Nanobody changes at a helical surface of a SnoaL-like protein

The nanobody covered a mostly helical surface of its target, a SnoaL-like domain-containing protein from Cellvibrionales. Aromatic side chains lay there among glycines and alanines, which leave the main chain accessible, along with several charged residues. The structures and binding effects described here may be plausible, but all were computed and none was measured.

Target sequence: MSKEARDRKTLDDIYAAFFAGDFEKWMSYWDENSVVREAKTLPYGGVHKGPEEIRVLAEKMGGLYSEFKIDFDGVFGDDDKLVALGTCICTGRATGKSASFSFAEAWVFNNDKVVEVTAIYGDTALMNSIL

Starting nanobody: QVQLVESGGGLVQAGGSLKVSCAASGRGVNSLVMAWFRQAPGKEREFVSGINSNGITRYADSVKGRFTISRDNTKNTVSLQMDSLKPEDTAVYYCAALKGKFLFGLPPEYIDYWGQGTQVTVSS

Predicted starting complex, target first:
């Protein structure tokens, strides 16, 4: 199995854990070397390094969204990087409002752990307006 | 409107077991995340365990391996089986519910519905 094929399987499992709300499984993919980059204007924006900061990030997202879905167009890449593309549909917990916008996440893996993920959203102003 | 009523609290010796239950009533209760929180005297209310509508569970590190959360959607109940109890588990245990599927950290301010609480006391 190529690195790309292994990484695609790992990524599928990560997204499945996220959509199932399986926090323990989702957290298992992060270690002390992991970096999550979120758009700076979001309430959880910036760079999150290591399991503790990523746990705090996940907790904050759980409080901000009652729904966070992705309608995937596909996952593209090679042994070095995978990029998931699609459309986010999310609902703000406090407002009850929903929004739809373009979505991309760029992922780098080492074995079964995430080295880096960068989240890119087509409309962070719209995202903030529903929170 | 959702209502949550806890039962099953009491006094138990350290090392013993106790089961607390929460009866949920109202529209849409089967689609909620259900959780247990606890509050010891002089402390903040803290997350203990949660279970979503798909049966996915989460536990606070302090109770992992000793407590088991379960859900019965036919009776609209959620239960917490507490084994190997310690004096530091003494607290009022609150049933909680919220919309959504995320069992990512659930600070009390995000909870939509609370029960009245049931006292659990673990004697040394």
């Amino acid at each position: 199995m190529s690195k790309e094929a292994r990484d695609r399987k790992t990524l599928d499992d990560i997204y499945a854990a996220f959509f199932a709300g399986d926090f323990e499984k989702w957290m298992s993919y992060w270690d002390e070397n992991s970096v999550v980059r979120e758009a700076k204007t979001l309430p959880y924006g910036g760079v999150h390094k290591g399991p503790e900061e990523i746990r705090v990030l996940a907790e904050k997202m759980g409080g901000l969204y009652s729904e966070f879905k992705i309608d995937f167009d596909g996952v593209f890449g090679d042994d070095d990087k995978l990029v998931a593309l699609g459309t986010c549909i999310c609902t703000g917990r406090a407002t009850g409002k929903s929004a739809s916008f373009s979505f991309a996440e760029a992922w780098v893996f080492n074995n079964d752990k995430v080295v880096e993920v960068t989240a890119i959203y087509g409309d962070t102003a719209l995202m903030n307006s529903i929170l | 409107q959702v209502q949550l009523v806890e039962s099953g609290g009491g006094l138990v010796q350290a090392g013993g077991s106790l089961k607390v239950s929460c009866a949920a009533s109202g529209r849409g209760v089967n689609s909620l995340v259900m959780a247990w929180f606890r509050q010891a005297p002089g402390k903040e209310r803290e997350f203990v365990s949660g279970i979503n509508s798909n049966g996915i569970t989460r536990y606070a590190d302090s109770v992992k391996g000793r407590f088991t959360i379960s859900r019965d959607n036919t009776k609209n109940t959620v239960s917490l089986q507490m084994d190997s109890l310690k004096p530091e588990d003494t607290a009022v245990y609150y049933c909680a519910a919220l919309k959504g599927k995320f069992l990512f950290g659930l600070p009390p301010e995000y909870i939509d519905y609370w029960g009245q609480g049931t006292q659990v006391t673990v004697s040394s």

Numbering is sequential along each chain and follows no antibody scheme. In the starting nanobody's CDR3, F102 lay against target F18, G62 and F68, and F104 against target F18, F23, W26 and A58. Y110 rested on target G63, and the K99 backbone hydrogen-bonded to target R93. From CDR2, N52, I56 and R58 met target A20, D22 and F23, respectively, while framework K64 formed a salt bridge with target E24. Each mutant was made from the best nanobody so far, the baseline, and compared with it.

1. G105Y/Y110T, a double change in CDR3, came out behind in the prediction. G105 had grazed target E59 and Y110 had covered target G63, but the mutant could not be placed reliably. Crowding at 105 or loss of the ring at 110 could have been responsible, and the pairing left them inseparable.

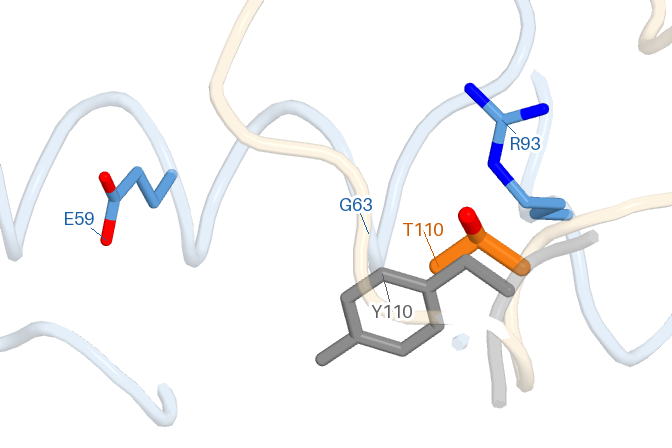
Y110T near target E59, G63 and R93, with the old side chain in gray, the new one in orange and target residues in blue. The close-ups each come from a single predicted structure, whose polar contacts are dashed; the text follows the consensus of the predictions, so the two can differ.

2. F102I, in CDR3, was predicted to bind worse. The phenylalanine had touched target F18, G62 and F68, whereas the isoleucine mutant had no dependable binding orientation. Keeping the position hydrophobic was apparently not enough, and branching close to the backbone may have suited the loop poorly.

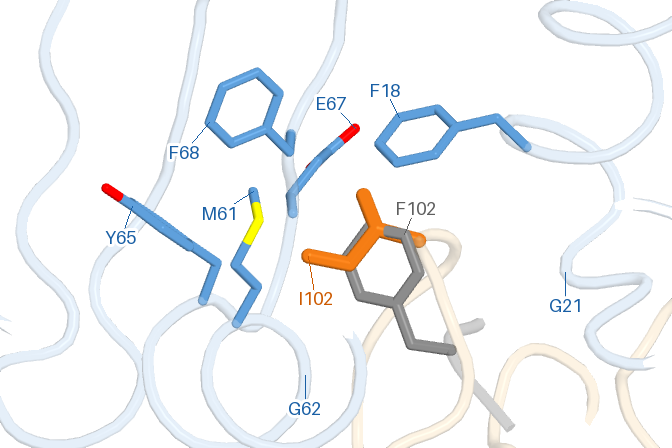
F102I among target F18, G21, G62 and F68.

3. Predicted affinity was lower for N52T/R58K in CDR2. N52 had hydrogen-bonded to the backbone of target A20, and R58 had leaned on target F23. The new contacts were uncertain. Threonine has less reach than asparagine, and lysine lacks arginine's flat guanidinium group, so either change might have mattered.

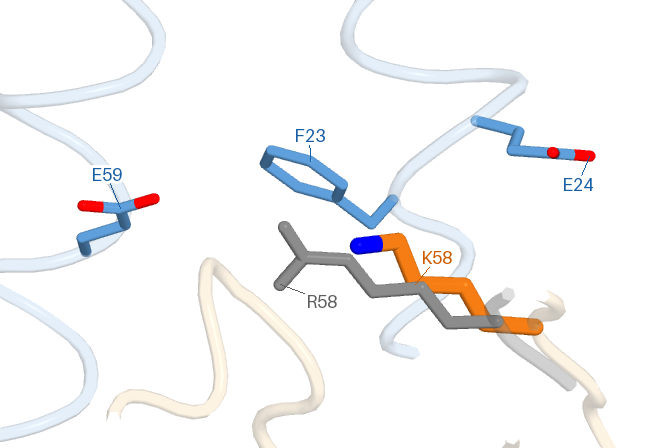
R58K beside target F23, E24 and E59.

4. F104V, in CDR3, left predicted binding about the same and was not kept. Valine retained target F23 and A58 and picked up E59, but no longer reached F18 or W26. Elsewhere, nanobody N54 gained a hydrogen bond to the target A20 backbone, while R58 lost target F23 and F102 lost target F68. The gains may have offset the losses.

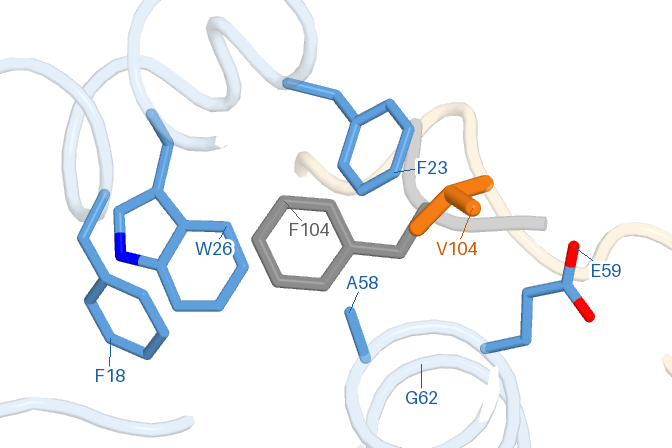
F104V with target F18, F23, W26, A58 and E59.

5. F102S was predicted to boost binding greatly, and it became the baseline. The ring's packing against target F18, G62 and F68 gave way to a glancing contact between serine and target G21, which does not explain the gain. Since isoleucine had fared poorly, one inference is that a small residue here let CDR3 settle better.

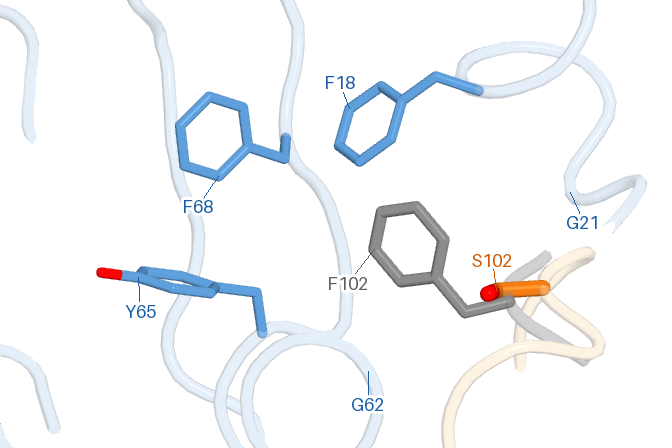
F102S with target F18, G21, G62 and F68.

6. With L98I, near the start of CDR3, predicted affinity was much lower. Leucine had only brushed target R93, and isoleucine packed against it more fully, so the contacts offer no obvious cause. The cost may have lain within the nanobody, where a beta-branched residue could alter the base of the loop.

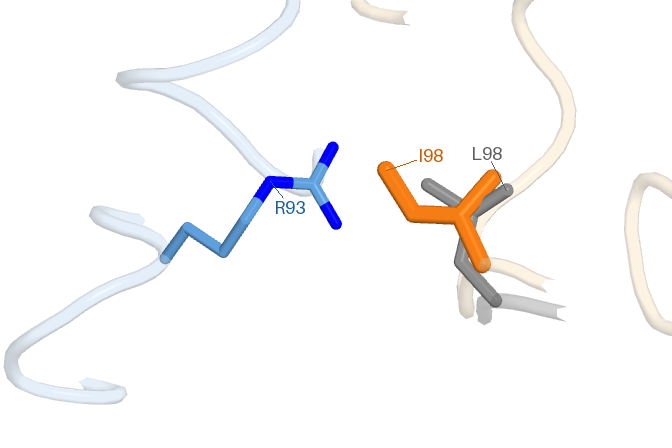
L98I next to target R93.

7. S102R came out far behind in the prediction. Serine had made only light contact with target G21, and with arginine no trustworthy complex emerged. A long, charged side chain was probably hard to accommodate, consistent with a preference for something small at 102.

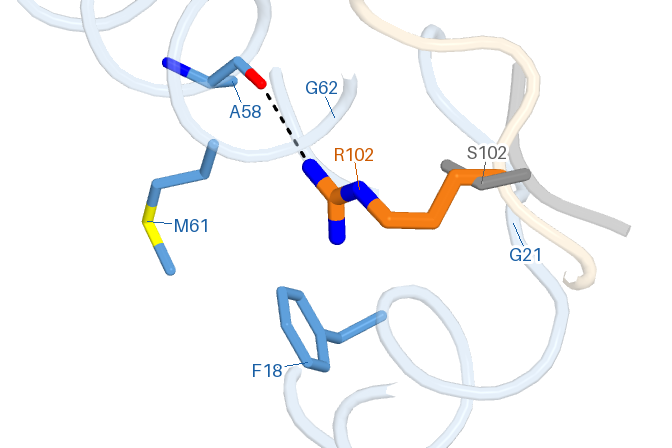
S102R near target F18, G21, A58 and G62.

8. The L98R mutant was predicted to bind better and was carried forward with F102S. Where leucine had hardly met target R93, arginine lay against it, despite their like charges. The backbones of nanobody G105 and L106 also gained hydrogen bonds to target E59. Arginines can stack against one another, and the added bonds may have outweighed any repulsion.

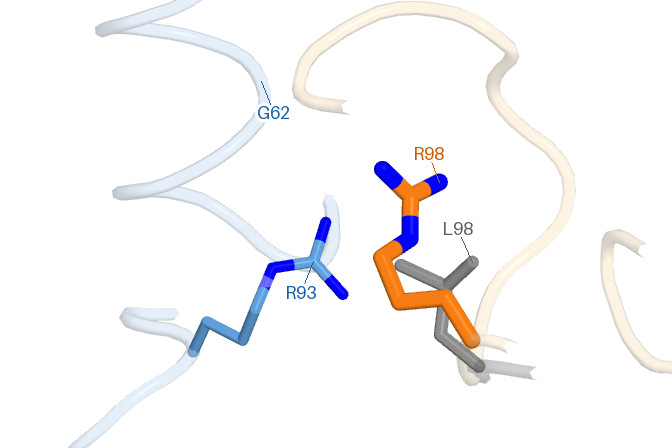
L98R with target G62 and R93.

9. L103K, in CDR3, was predicted to diminish binding sharply. L103 had formed a main-chain hydrogen bond with the backbone of target G21, and the mutant's placement was unreliable. Lysine could in principle make the same bond, which suggests that the leucine side chain helped to hold the loop in position.

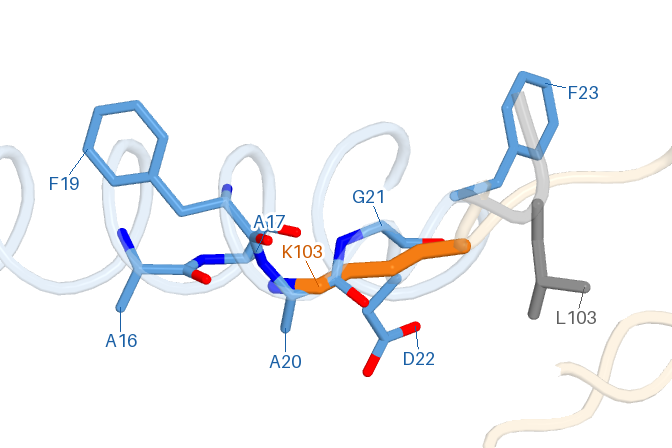
L103K laid onto the baseline's pose, near target A20, G21, D22 and F23.

10. R58M, in CDR2, gave a far lower predicted affinity. In this baseline, R58 lay against target F23 and E24 and formed a salt bridge with target E59, although close to the positive target R55. Methionine kept the packing but lost the bridge, and the backbone bonds from nanobody G105 and L106 to E59 went too. The charge thus seemed to support a wider network around E59.

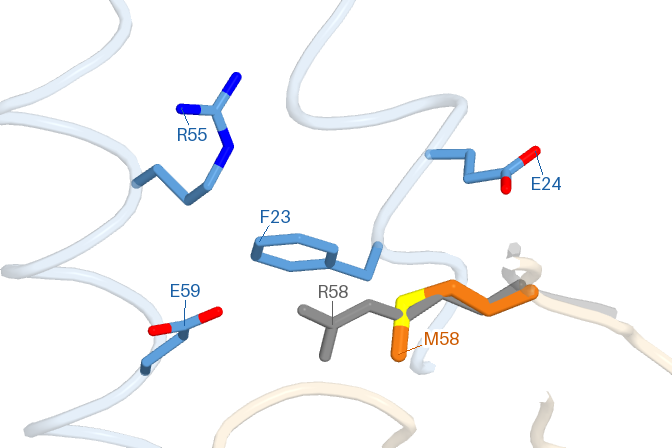
R58M among target F23, E24, R55 and E59.

11. The F104K mutant was predicted to bind much worse. The ring had nestled among target F18, G21, F23, W26 and A58, and no convincing arrangement was found with lysine. Valine had been tolerated in an earlier baseline, so the likelier problem was the burial of a charge in this nonpolar patch.

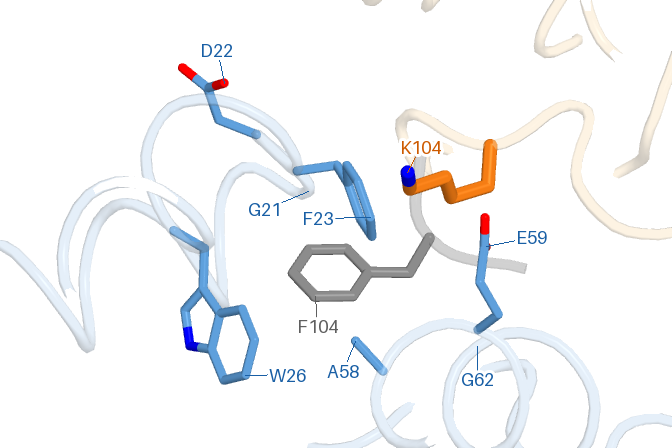
F104K superimposed on the baseline's pose, with target G21, F23, W26 and A58.

12. L103E fell far behind in the prediction. The complex was too uncertain to show whether the backbone bond to target G21 survived. With opposite charges both faring badly at 103, loss of leucine's hydrophobic shape was a simpler explanation than any particular repulsion.

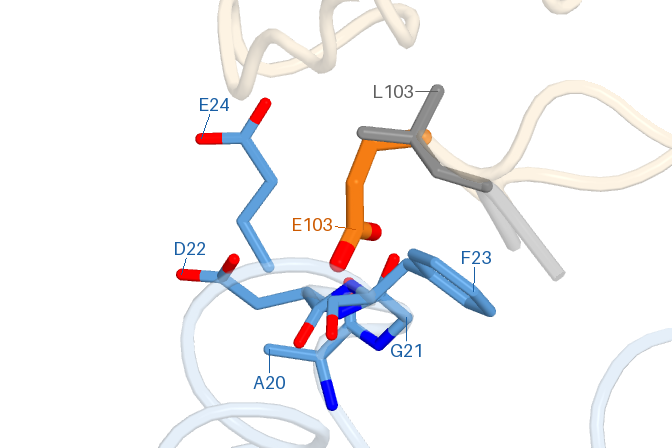
L103E placed in the baseline's pose, beside target G21, D22 and E24.

13. Y110P, late in CDR3, was predicted to diminish binding greatly. Proline still touched target G63 and added contact with target R93, but nanobody L106 lost its backbone bond to target E59. Proline restricts the main chain, and it may have distorted the preceding stretch of loop at a cost that the extra packing could not repay.

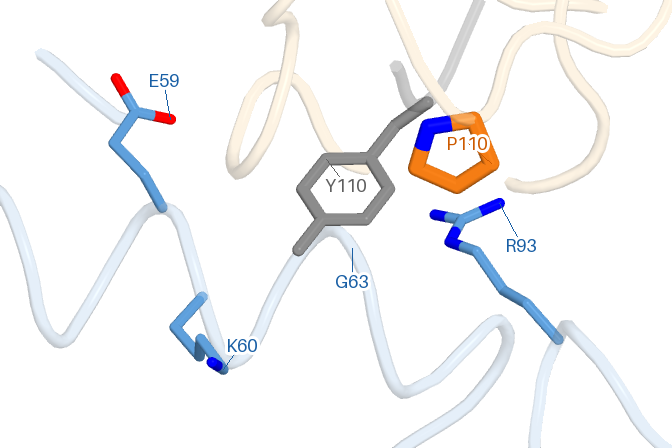
Y110P with target E59, G63 and R93.

14. For S102H/G105K, both in CDR3, predicted affinity was much lower. S102 had skimmed target G21 and the G105 backbone had bonded to target E59, while the mutant's contacts could not be assigned. Each change put bulk where a small residue had been, and either could have disturbed the loop.

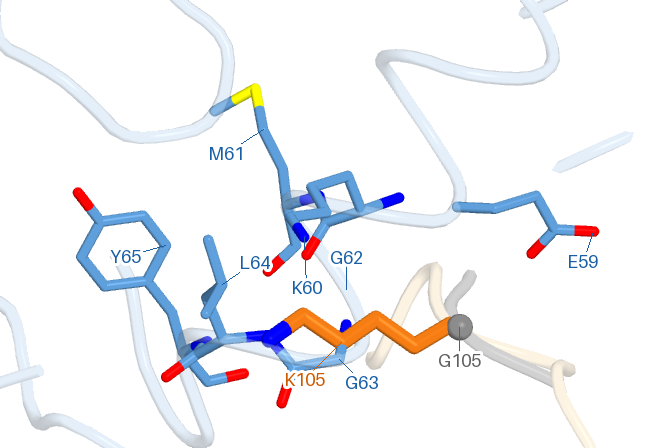
G105K overlaid on the baseline's pose, near target E59, K60, G62 and G63.

15. L103W/F104A came out well behind the baseline in the prediction, by a large margin. The original pair had supplied the backbone bond to target G21 and the packing around target F18, F23 and W26. No reliable pose remained. Alanine probably left that patch underfilled, although the bulky tryptophan may also have interfered.

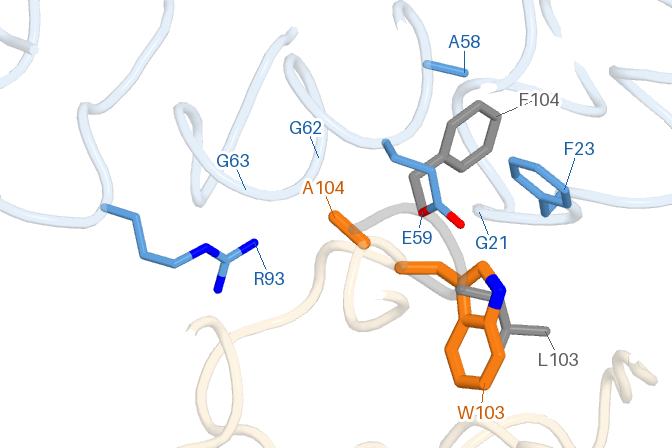
L103W/F104A laid onto the baseline's pose, with target G21, F23, A58 and E59.

16. L32F/K101M, in CDR1 and CDR3 respectively, came out ahead in the prediction, and both changes joined the baseline. K101 had scarcely reached target A20, whereas methionine settled against it, a reasonable match for alanine's methyl group. Position 32 made no consistent target contact before or after. The visible gain was at 101, but an indirect contribution from F32 could not be excluded.

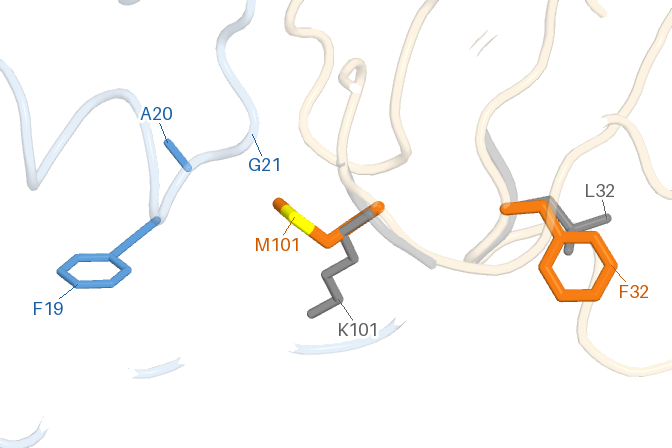
L32F/K101M with target F19, A20 and G21.

17. N52T, this time alone, was predicted to bind worse. Asparagine's by now faint contact with target A20 disappeared with threonine. Nanobody I56 gained packing against A20 while M101 lost it, suggesting that this marginal CDR2 residue influenced how other side chains met the target.

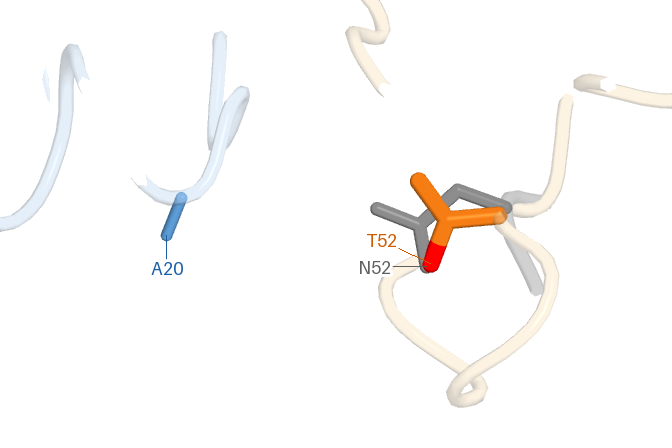
N52T near target A20.

18. Predicted affinity was far lower with R98T. Threonine replaced the like-charge contact with a hydrogen bond to target R93, and nanobody Y110 also gained packing there. However, target E59 lost its bonds to the G105 and L106 backbones and its contact with nanobody P107. As with isoleucine, a beta-branched residue at 98 may have met R93 well at the expense of the rest of the loop.

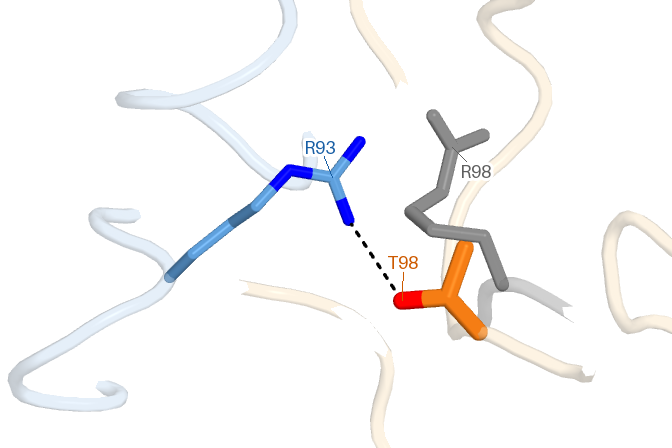
R98T beside target R93.

The best design was mutant 16, which carried L32F/L98R/K101M/F102S. It was predicted to bind far better than the starting nanobody, and its interface was modelled with confidence.

Final nanobody: QVQLVESGGGLVQAGGSLKVSCAASGRGVNSFVMAWFRQAPGKEREFVSGINSNGITRYADSVKGRFTISRDNTKNTVSLQMDSLKPEDTAVYYCAARKGMSLFGLPPEYIDYWGQGTQVTVSS

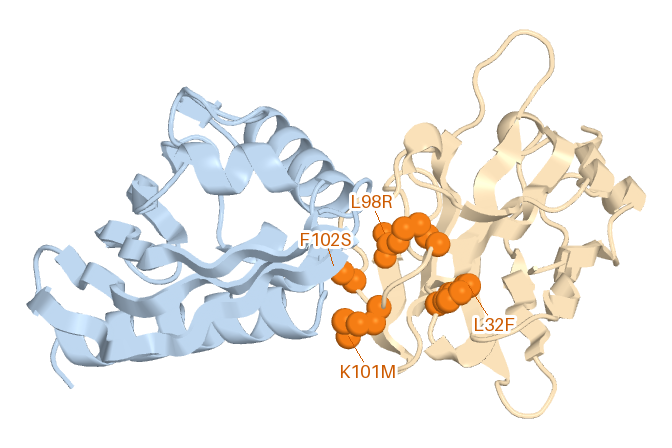
The whole final complex, with the target in pale blue, the nanobody in pale orange and the side chains changed by L32F/L98R/K101M/F102S as orange spheres.

The predictions favored a binder that covered the target's aromatic patch and hydrogen-bonded to the residues around it. Nanobody position 104 called for a hydrophobic side chain against target F18, F23, W26 and A58, with phenylalanine retained and valine tolerated in the starting background. Target E59 was best served by a salt bridge from R58, backbone bonds from G105 and L106, and packing from P107. Arginine was the preferred residue at 98, apparently because it supported those backbone bonds, even beside target R93.

Elsewhere in CDR3, the predictions favored a small serine at 102, leucine at 103 with its backbone bonded to target G21, and tyrosine at 110 over target G63. Methionine at 101, against target A20, was favored in company with F32, and asparagine was preferred to threonine at 52 in CDR2. Nanobody I56 on target D22, the Y59 backbone and K64 on target E24, and the K99 backbone on target R93 completed the interface.

The changes to avoid, by these predictions, were bulk at 102, charge at 103 or 104, beta-branching at 98, loss of the charge at 58, and proline at 110. Larger residues at 105 were also suspect, though tried only alongside other changes. An extra local contact was a poor trade whenever the nanobody lost part of its modelled hold on target E59.